The target was an endonuclease domain-containing protein from Actinomycetes, possibly a single domain of it.

Target sequence: MGRVDMLVGSRLVIEVDSVAHHTDASAYSNDRRRDLELVSRGYLVVRITWHQVMYDWERVEQHILEIVGAGDHLGRVRAA

Starting nanobody (VHH) binder, numbered sequentially along the chain: DVQLVESGGGLVQAGGSLGLSCAASGTDFLVLLTGWYRQAPGKQREMVATSALDGDTNYADSAKGRFTISRDNAKNTVYLQMNSLKPEDTAVYYCNYRLLSPSPPLGNYWGQGTQVTVSS

Co-folded model of the target and the binder:
């Protein structure tokens, strides 16, 4: 509930997590399990904090544009 | 493609009130952060108020207690209610939207600006 994600292209998952989301040990563990599952299927997972959204957004944009410019958001992923 | 429509600026006497609004049009985006910034002549743009997707709000010290940010997620519209206005509040006010979307994956959109003038 406190995490937002978006699929870009075929394999880039952008996740934005809040501090409030990370105060629940169950939610923390579930997020880690999901990330492992995504990476094991070939997804590229990028995690962004709310501090970055608020204070470092231009730098985050630059890095995402580099990933997209290299074509790394495209490719095959495997079904679960 | 996201378009922003700002409204609500104008001339008001000190002690008065104004409401600003900024609607983001388009589809397939999620608003992570939206807010209001202002720039007075000869000064740098400064944050006035922000509203995050998780409901958290932040205000500049100069705005606390006088200004209230709110948003209507169904309309993708952010509002700034400005009360007890002072001549020092005179500036061009800009809305800002920071978005996730499928393409482009991140967005940072600024309104054209609306003039607020507070006379003594």

All structures and binding effects reported here were computed by a prediction model, and none was measured in the laboratory.

The first variant, Asn58→Leu/Pro105→Val/Leu106→His, was predicted to bind worse than the starting design, which remained the baseline. It could not be placed on the target with confidence. In the binder's CDR3, Pro105 had lain against target Val8, Ile64 and Val68, and Leu106 against target Trp57, Val60, Glu61 and Ile64, while Asn58 in CDR2 only grazed target Met54. Losing proline's rigidity or bringing a polar histidine to this largely hydrophobic surface could have been responsible, but the swaps were not separated.

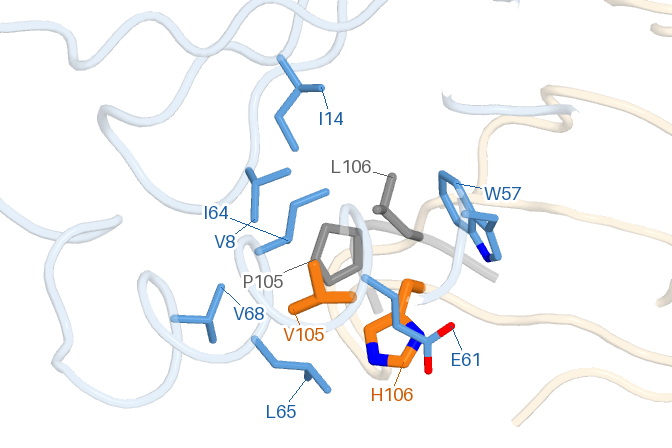
Leu106→His and Pro105→Val near target Val8, Trp57, Glu61, Ile64 and Val68, with old side chains in gray, new ones in orange and target residues in blue. Only one of the repeated predictions is pictured each time, with dashes for its possible hydrogen bonds; a bond that most other predictions lack is treated as absent in the text.

After Arg98→Trp, the modelled interface was plausibly less stable than the baseline's, and no reliable binding pose emerged. Arg98, in CDR3, had hydrogen-bonded to the backbone of target Val53 and Met54 and rested against target Trp57. A rigid indole probably could not match the reach and multiple hydrogen-bond donors of arginine.

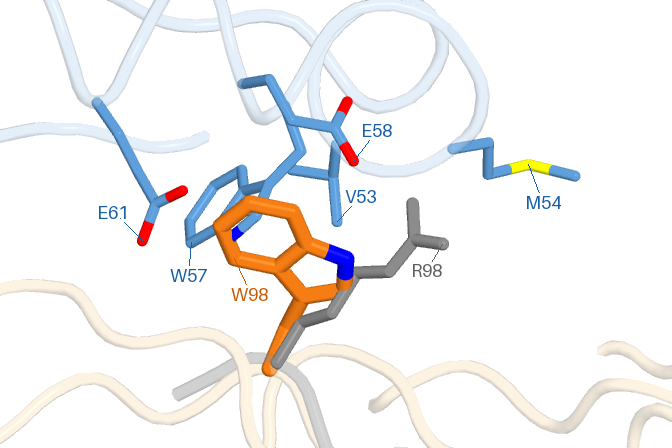
Arg98→Trp, laid onto the earlier design's pose, with target Val53, Met54 and Trp57.

The Leu53→Lys variant was expected to bind more avidly and became the baseline. This CDR2 position exchanged its contact with target Val4 for one with target Trp50, an aromatic ring against which lysine's long side chain can lie favorably. Binder Leu30 also reached target Asp5. However, binder Leu32 lost Trp50 and binder Gly107 lost its backbone hydrogen bond to target Trp57, so the contacts explained the gain only in part.

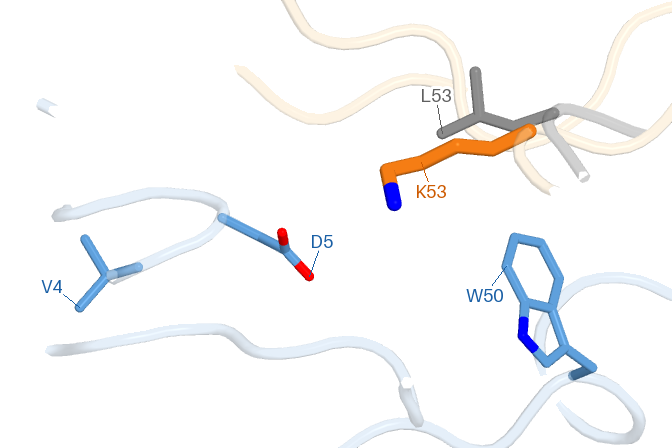
Leu53→Lys with target Val4, Asp5 and Trp50.

For Pro104→Ser/Gly107→Trp, the prediction placed binding above the baseline, and both CDR3 swaps were carried forward. Position 104 had no consistent target contact as either residue. Gly107 had only brushed target Trp57, whereas Trp107 packed against target Ile14, Trp57 and Ile64, and its backbone hydrogen-bonded to target Trp57 and Glu61. The indole appeared to fill a hydrophobic space between a strand and a helix. Around it, binder Leu100 gained Trp57 as Leu106 lost it, Pro105 shifted from target Val8 to Leu65, and Leu32 regained target Trp50.

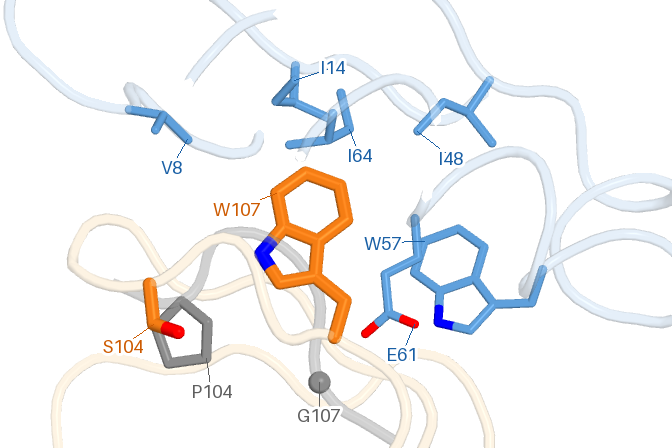
Gly107→Trp and Pro104→Ser with target Ile14, Trp57, Glu61 and Ile64.

With Leu30→Ile/Leu100→Phe, predicted binding fell sharply and the binder had no well-defined placement. Leu30, in CDR1, had made only marginal contact with target Met6, but Leu100, in CDR3, had sat among target Met6, Ile14 and Trp57. Both swaps preserved hydrophobicity, which suggested a problem of shape, perhaps a phenyl ring too broad for the space at position 100.

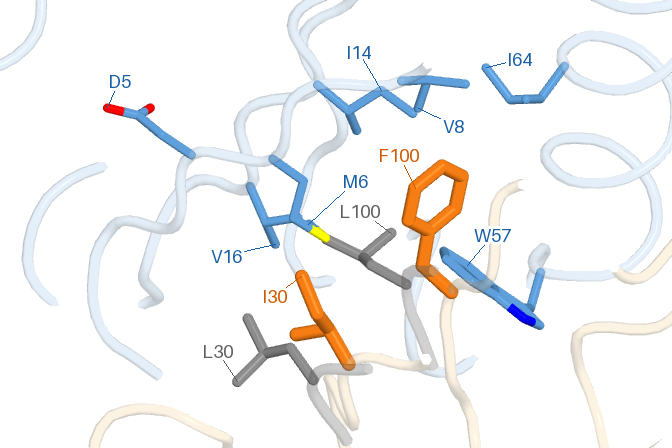
Leu100→Phe and Leu30→Ile with target Met6, Ile14, Val16 and Trp57.

The reversal Trp107→Gly loosened the binder's modelled hold. Packing against target Ile14 and Ile64 and the backbone hydrogen bonds disappeared from this position, leaving a faint contact with target Trp57. Binder Leu106 returned to target Trp57 and Val60, and Pro105 to target Val8, without making up the loss. Because Ser104 was still present, this variant tied the earlier gain mainly to the tryptophan.

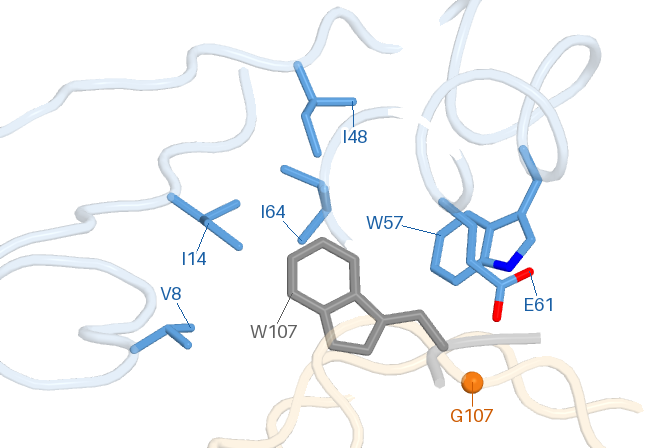
Trp107→Gly with target Ile14, Trp57, Glu61 and Ile64.

Pro105→Gly gave a worse prediction than the baseline. The proline ring had covered Ile64, Leu65 and Val68 on a target helix, while glycine merely skimmed target Val8 and Ile64. The loop rearranged: binder Pro102 formed a backbone hydrogen bond with target Gly9, but Trp107 lost target Ile14 and Leu100 lost target Trp57. Proline therefore seemed both to supply nonpolar surface and to hold its neighbors in position.

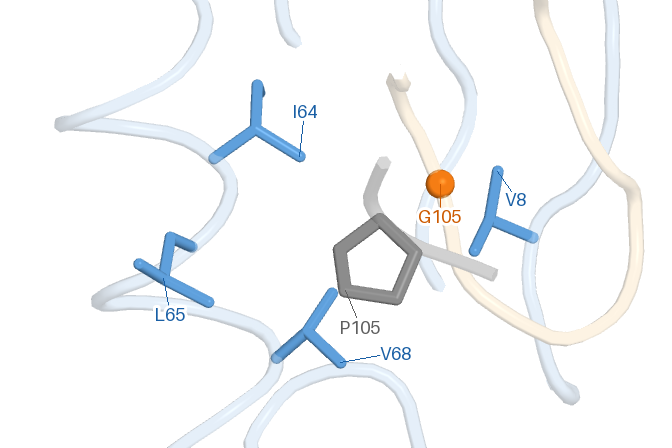
Pro105→Gly with target Val8, Ile64, Leu65 and Val68.

Following Leu32→Tyr/Leu100→Arg, the computed interface was likely far less stable, and the pose was unresolved. Leu32, in CDR1, had nestled among target Val16, Trp50, Val53 and Trp57, next to the hydrophobic site of Leu100. Tyrosine may have crowded the first site, and arginine may have buried a charge in the second. Either could account for the result.

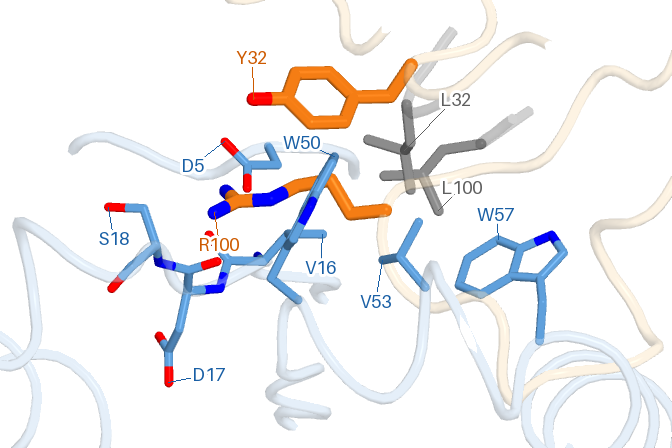
Leu100→Arg and Leu32→Tyr, laid onto the earlier design's pose, with target Val16, Trp50, Val53 and Trp57.

The Ala52→Glu/Arg98→Tyr/Leu106→Ile variant was expected to bind much less avidly and yielded no dependable pose. Ala52, in CDR2, had touched target Trp50, and Leu106 now lay at the margin, near target Glu61 and Leu65. Loss of the Arg98 hydrogen bonds to the target backbone was a likely contributor, given the earlier single swap there, although a glutamate beside Trp50 could have added to the penalty.

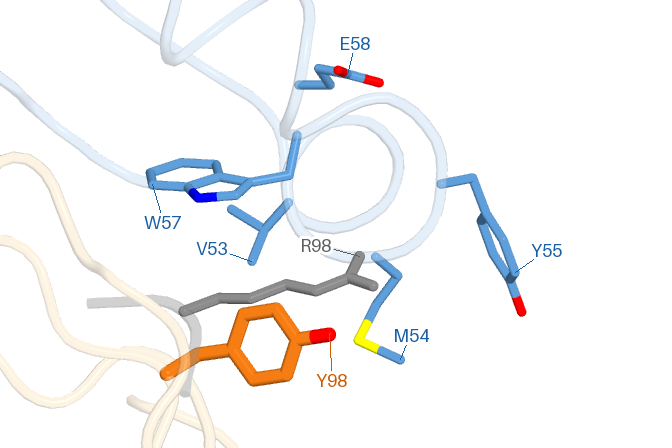
Arg98→Tyr with target Val53, Met54 and Trp57.

Leu32→Ile/Leu106→Ile/Trp107→Phe ranked below the baseline in predicted binding. Phe107 kept the contacts with target Ile14, Trp57 and Ile64 and the backbone hydrogen bonds, so a smaller aromatic ring could apparently occupy this site. Ile32 retained target Val16 and Val53 but lost target Trp50 and Trp57, while position 106 stayed peripheral. Binder Pro105 also lost target Val68. The poorer fit of Ile32 was a plausible cause, though it was not isolated.

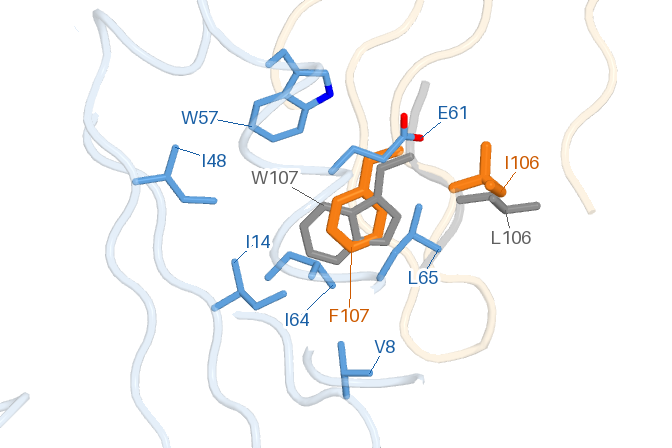
Trp107→Phe and Leu106→Ile with target Ile14, Trp57, Glu61, Ile64 and Leu65.

When Arg98→Pro was introduced, predicted binding dropped steeply and no credible pose remained. Proline could neither donate hydrogen bonds to target Val53 and Met54 nor extend along target Trp57, and it may also have distorted the base of CDR3. Together with the tryptophan and tyrosine variants, this pointed to a specific preference for arginine.

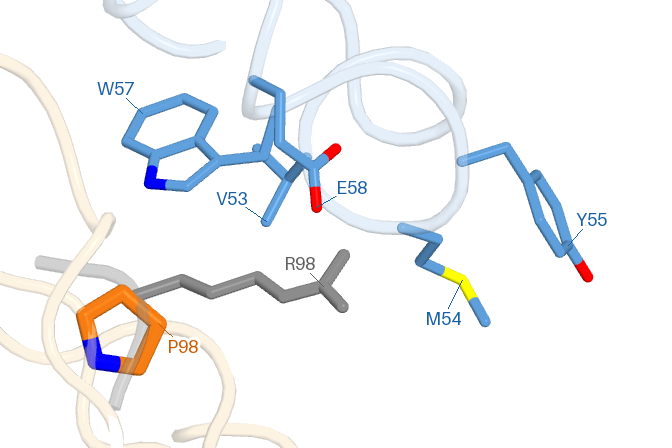
Arg98→Pro, laid onto the earlier design's pose, with target Val53, Met54 and Trp57.

The effect of Leu100→Asn/Leu106→Asn/Trp107→Leu was a much looser modelled hold, with the binder's position left uncertain. Leu100 and Trp107 had both packed against target Ile14 and Trp57. Making one polar and the other smaller probably stripped much of the cover from this hydrophobic patch, although the individual costs were unknown.

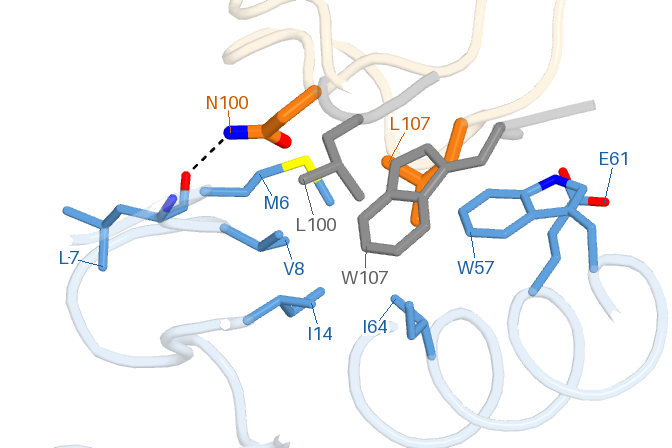
Trp107→Leu and Leu100→Asn with target Met6, Ile14, Trp57 and Ile64.

Leu99→Phe/Leu100→Met was computed to be worse than the baseline. Met100 preserved the contacts with target Met6, Ile14 and Trp57 and added target Val16, while position 99, also in CDR3, still only grazed Trp57. The contacts did not explain the decline. Methionine's flexibility or the extra bulk at position 99 may have carried a cost.

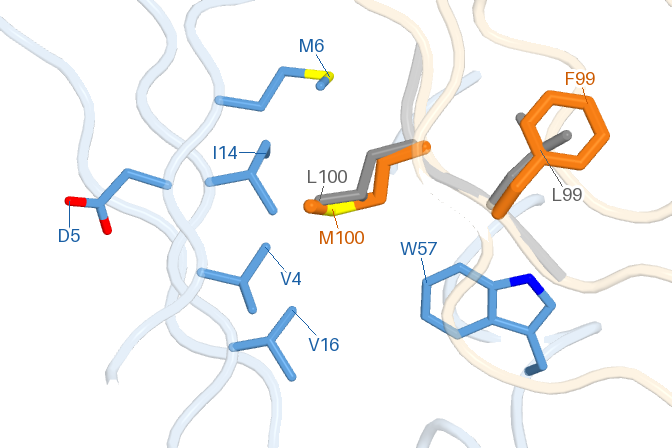
Leu100→Met and Leu99→Phe with target Met6, Ile14, Val16 and Trp57.

With Pro102→Trp, the predicted interface was plausibly less stable. Despite its size, the tryptophan reached only target Met6, as the proline had. Binder Trp107 gained Met6, but Leu100 lost target Ile14. The swap may have given up a useful constraint on CDR3 for little new packing.

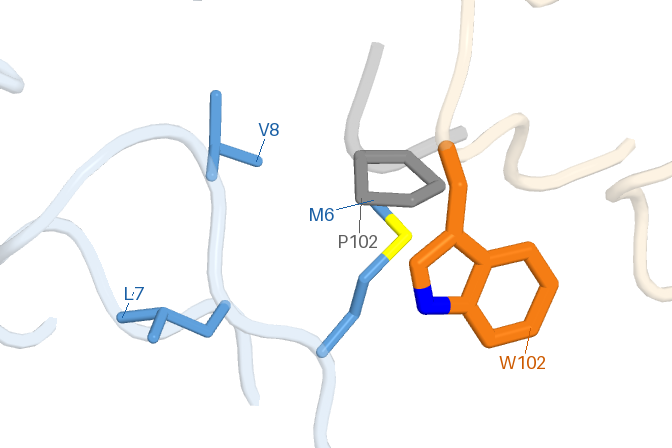
Pro102→Trp with target Met6, Leu7 and Val8.

The Leu99→Tyr variant was expected to bind far less avidly. Both side chains made only slight contact with target Trp57. Binder Asn108 gained a hydrogen bond to target Glu58 and Pro105 lost target Val68, changes that hardly accounted for so large an effect. Since both variants with an aromatic ring at position 99 fared poorly, leucine there may have supported the shape of the loop.

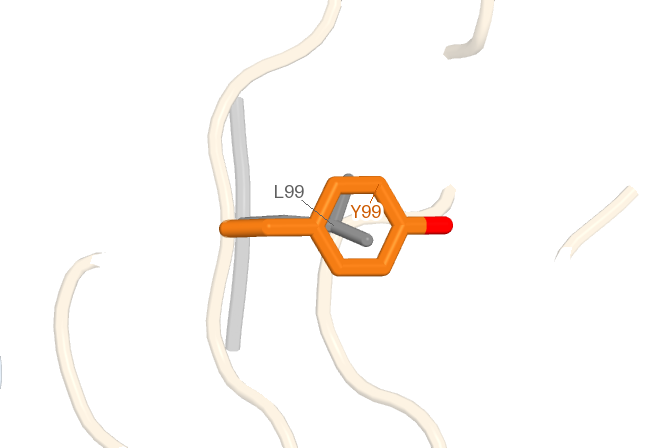
Leu99→Tyr, with no target residue close enough to be drawn.

Leu106→Ala came out about level with the baseline in predicted binding and was not carried forward. Leucine had brushed target Glu61 and Leu65, and alanine brushed only Glu61. Although Leu106 was well packed in the starting design, its side chain appeared dispensable once Trp107 occupied the neighboring surface.

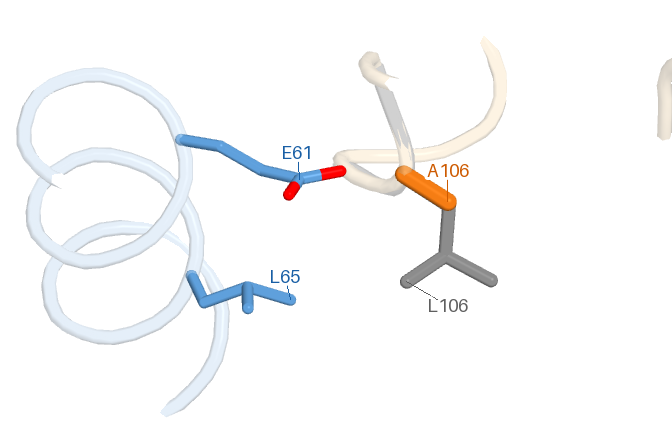
Leu106→Ala with target Glu61 and Leu65.

On introducing Pro102→Ile/Leu106→Trp, modelled binding declined markedly. Trp106 settled against target Leu65, but Ile102 kept only a tenuous contact with target Met6. This was another unfavorable result after replacing Pro102, consistent with a role for its ring in shaping CDR3. A penalty from the bulk of Trp106 could not be excluded.

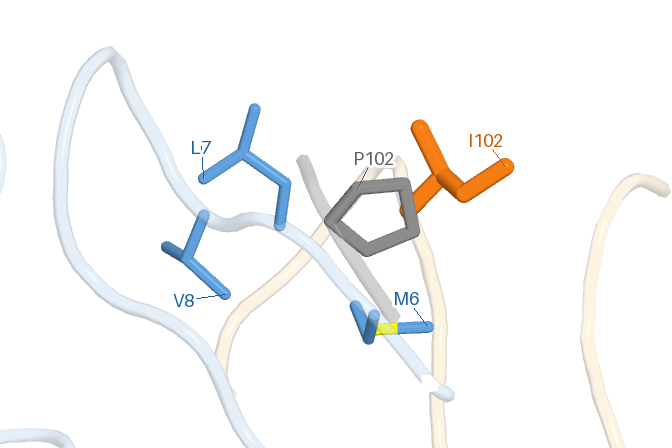
Pro102→Ile with target Met6, Leu7 and Val8.

Leu30→Ile/Lys53→Leu/Leu100→Ile tightened the predicted hold, and all three swaps entered the baseline. Ile30 packed against target Val4 and Met6, where leucine had scarcely reached Met6. Ile100 kept target Met6 and Trp57 but lost Ile14. Lys53 had by then only a weak contact with target Trp50, and the restored leucine was similarly peripheral. Better coverage of the target strand by Ile30 was a plausible source of the gain, but no swap was tested alone. Its presence here also suggested that Phe100 had been the liability in their earlier pairing.

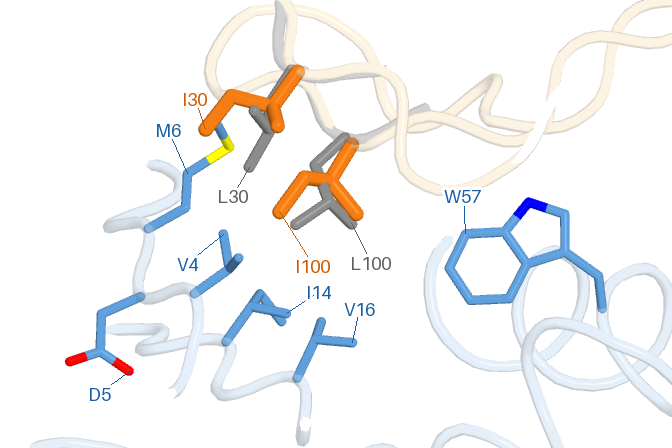
Leu100→Ile and Leu30→Ile with target Val4, Met6, Ile14 and Trp57.

Asp54→Asn/Trp107→Gly was predicted to be far worse than the baseline, which was retained. In CDR2, Asp54 had touched target Val19, whereas Asn54 touched target Trp50. Gly107 again lacked the tryptophan's packing and backbone hydrogen bonds. Binder Ile100 also lost target Trp57, and Asn108 lost its backbone hydrogen bond to target Glu61. Removing Trp107 probably explained much of the decline, as it had been unfavorable alone, but Asn54 may have contributed.

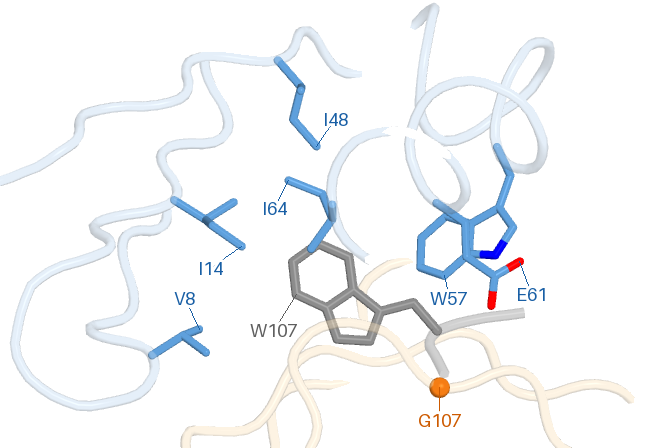
Trp107→Gly with target Ile14, Trp57, Glu61 and Ile64.

The best design overall differed from the start by Leu30→Ile/Leu100→Ile/Pro104→Ser/Gly107→Trp. It was predicted to bind far better than the starting design, and its interface was modelled with moderate confidence.

Final sequence: DVQLVESGGGLVQAGGSLGLSCAASGTDFIVLLTGWYRQAPGKQREMVATSALDGDTNYADSAKGRFTISRDNAKNTVYLQMNSLKPEDTAVYYCNYRLISPSSPLWNYWGQGTQVTVSS

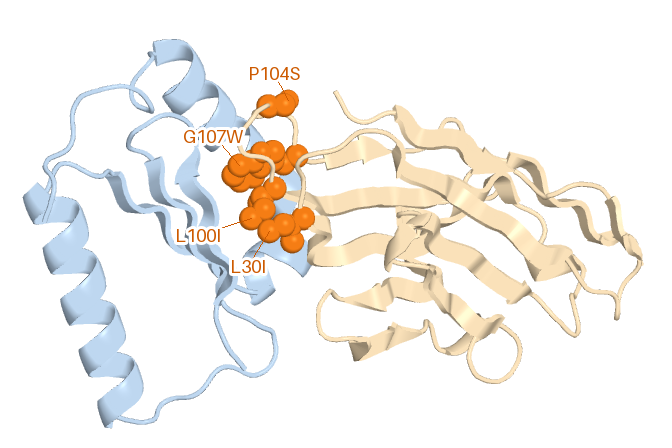
The whole final complex, with the target in pale blue, the binder in pale orange and side chains that differ from the start as orange spheres.

Overall, the predictions favored a binder that closely covered the hydrophobic surface around target Trp57. The clearest gain came from a large aromatic side chain at binder position 107, with tryptophan lying against target Ile14, Trp57 and Ile64 and its backbone hydrogen-bonding to Trp57 and Glu61. Arg98 supplied the favored polar anchor to the backbone of target Val53 and Met54. Medium-sized aliphatic residues suited the adjoining sites: Leu32 among target Val16, Trp50, Val53 and Trp57, Ile30 on target Val4 and Met6, and Ile100 or Leu100 on Met6 and Trp57. Proline was preferred at binder position 102, beside target Met6, and at 105, against target Leu65 and Val68.

The predictions argued against replacing Arg98 or either of those prolines, removing the ring at position 107, or placing an aromatic residue at 99. Bulky or polar residues at 32 and 100 also fared poorly, although they were tested only alongside other swaps. Binder positions 53, 104 and 106 contributed little direct contact in the final complex.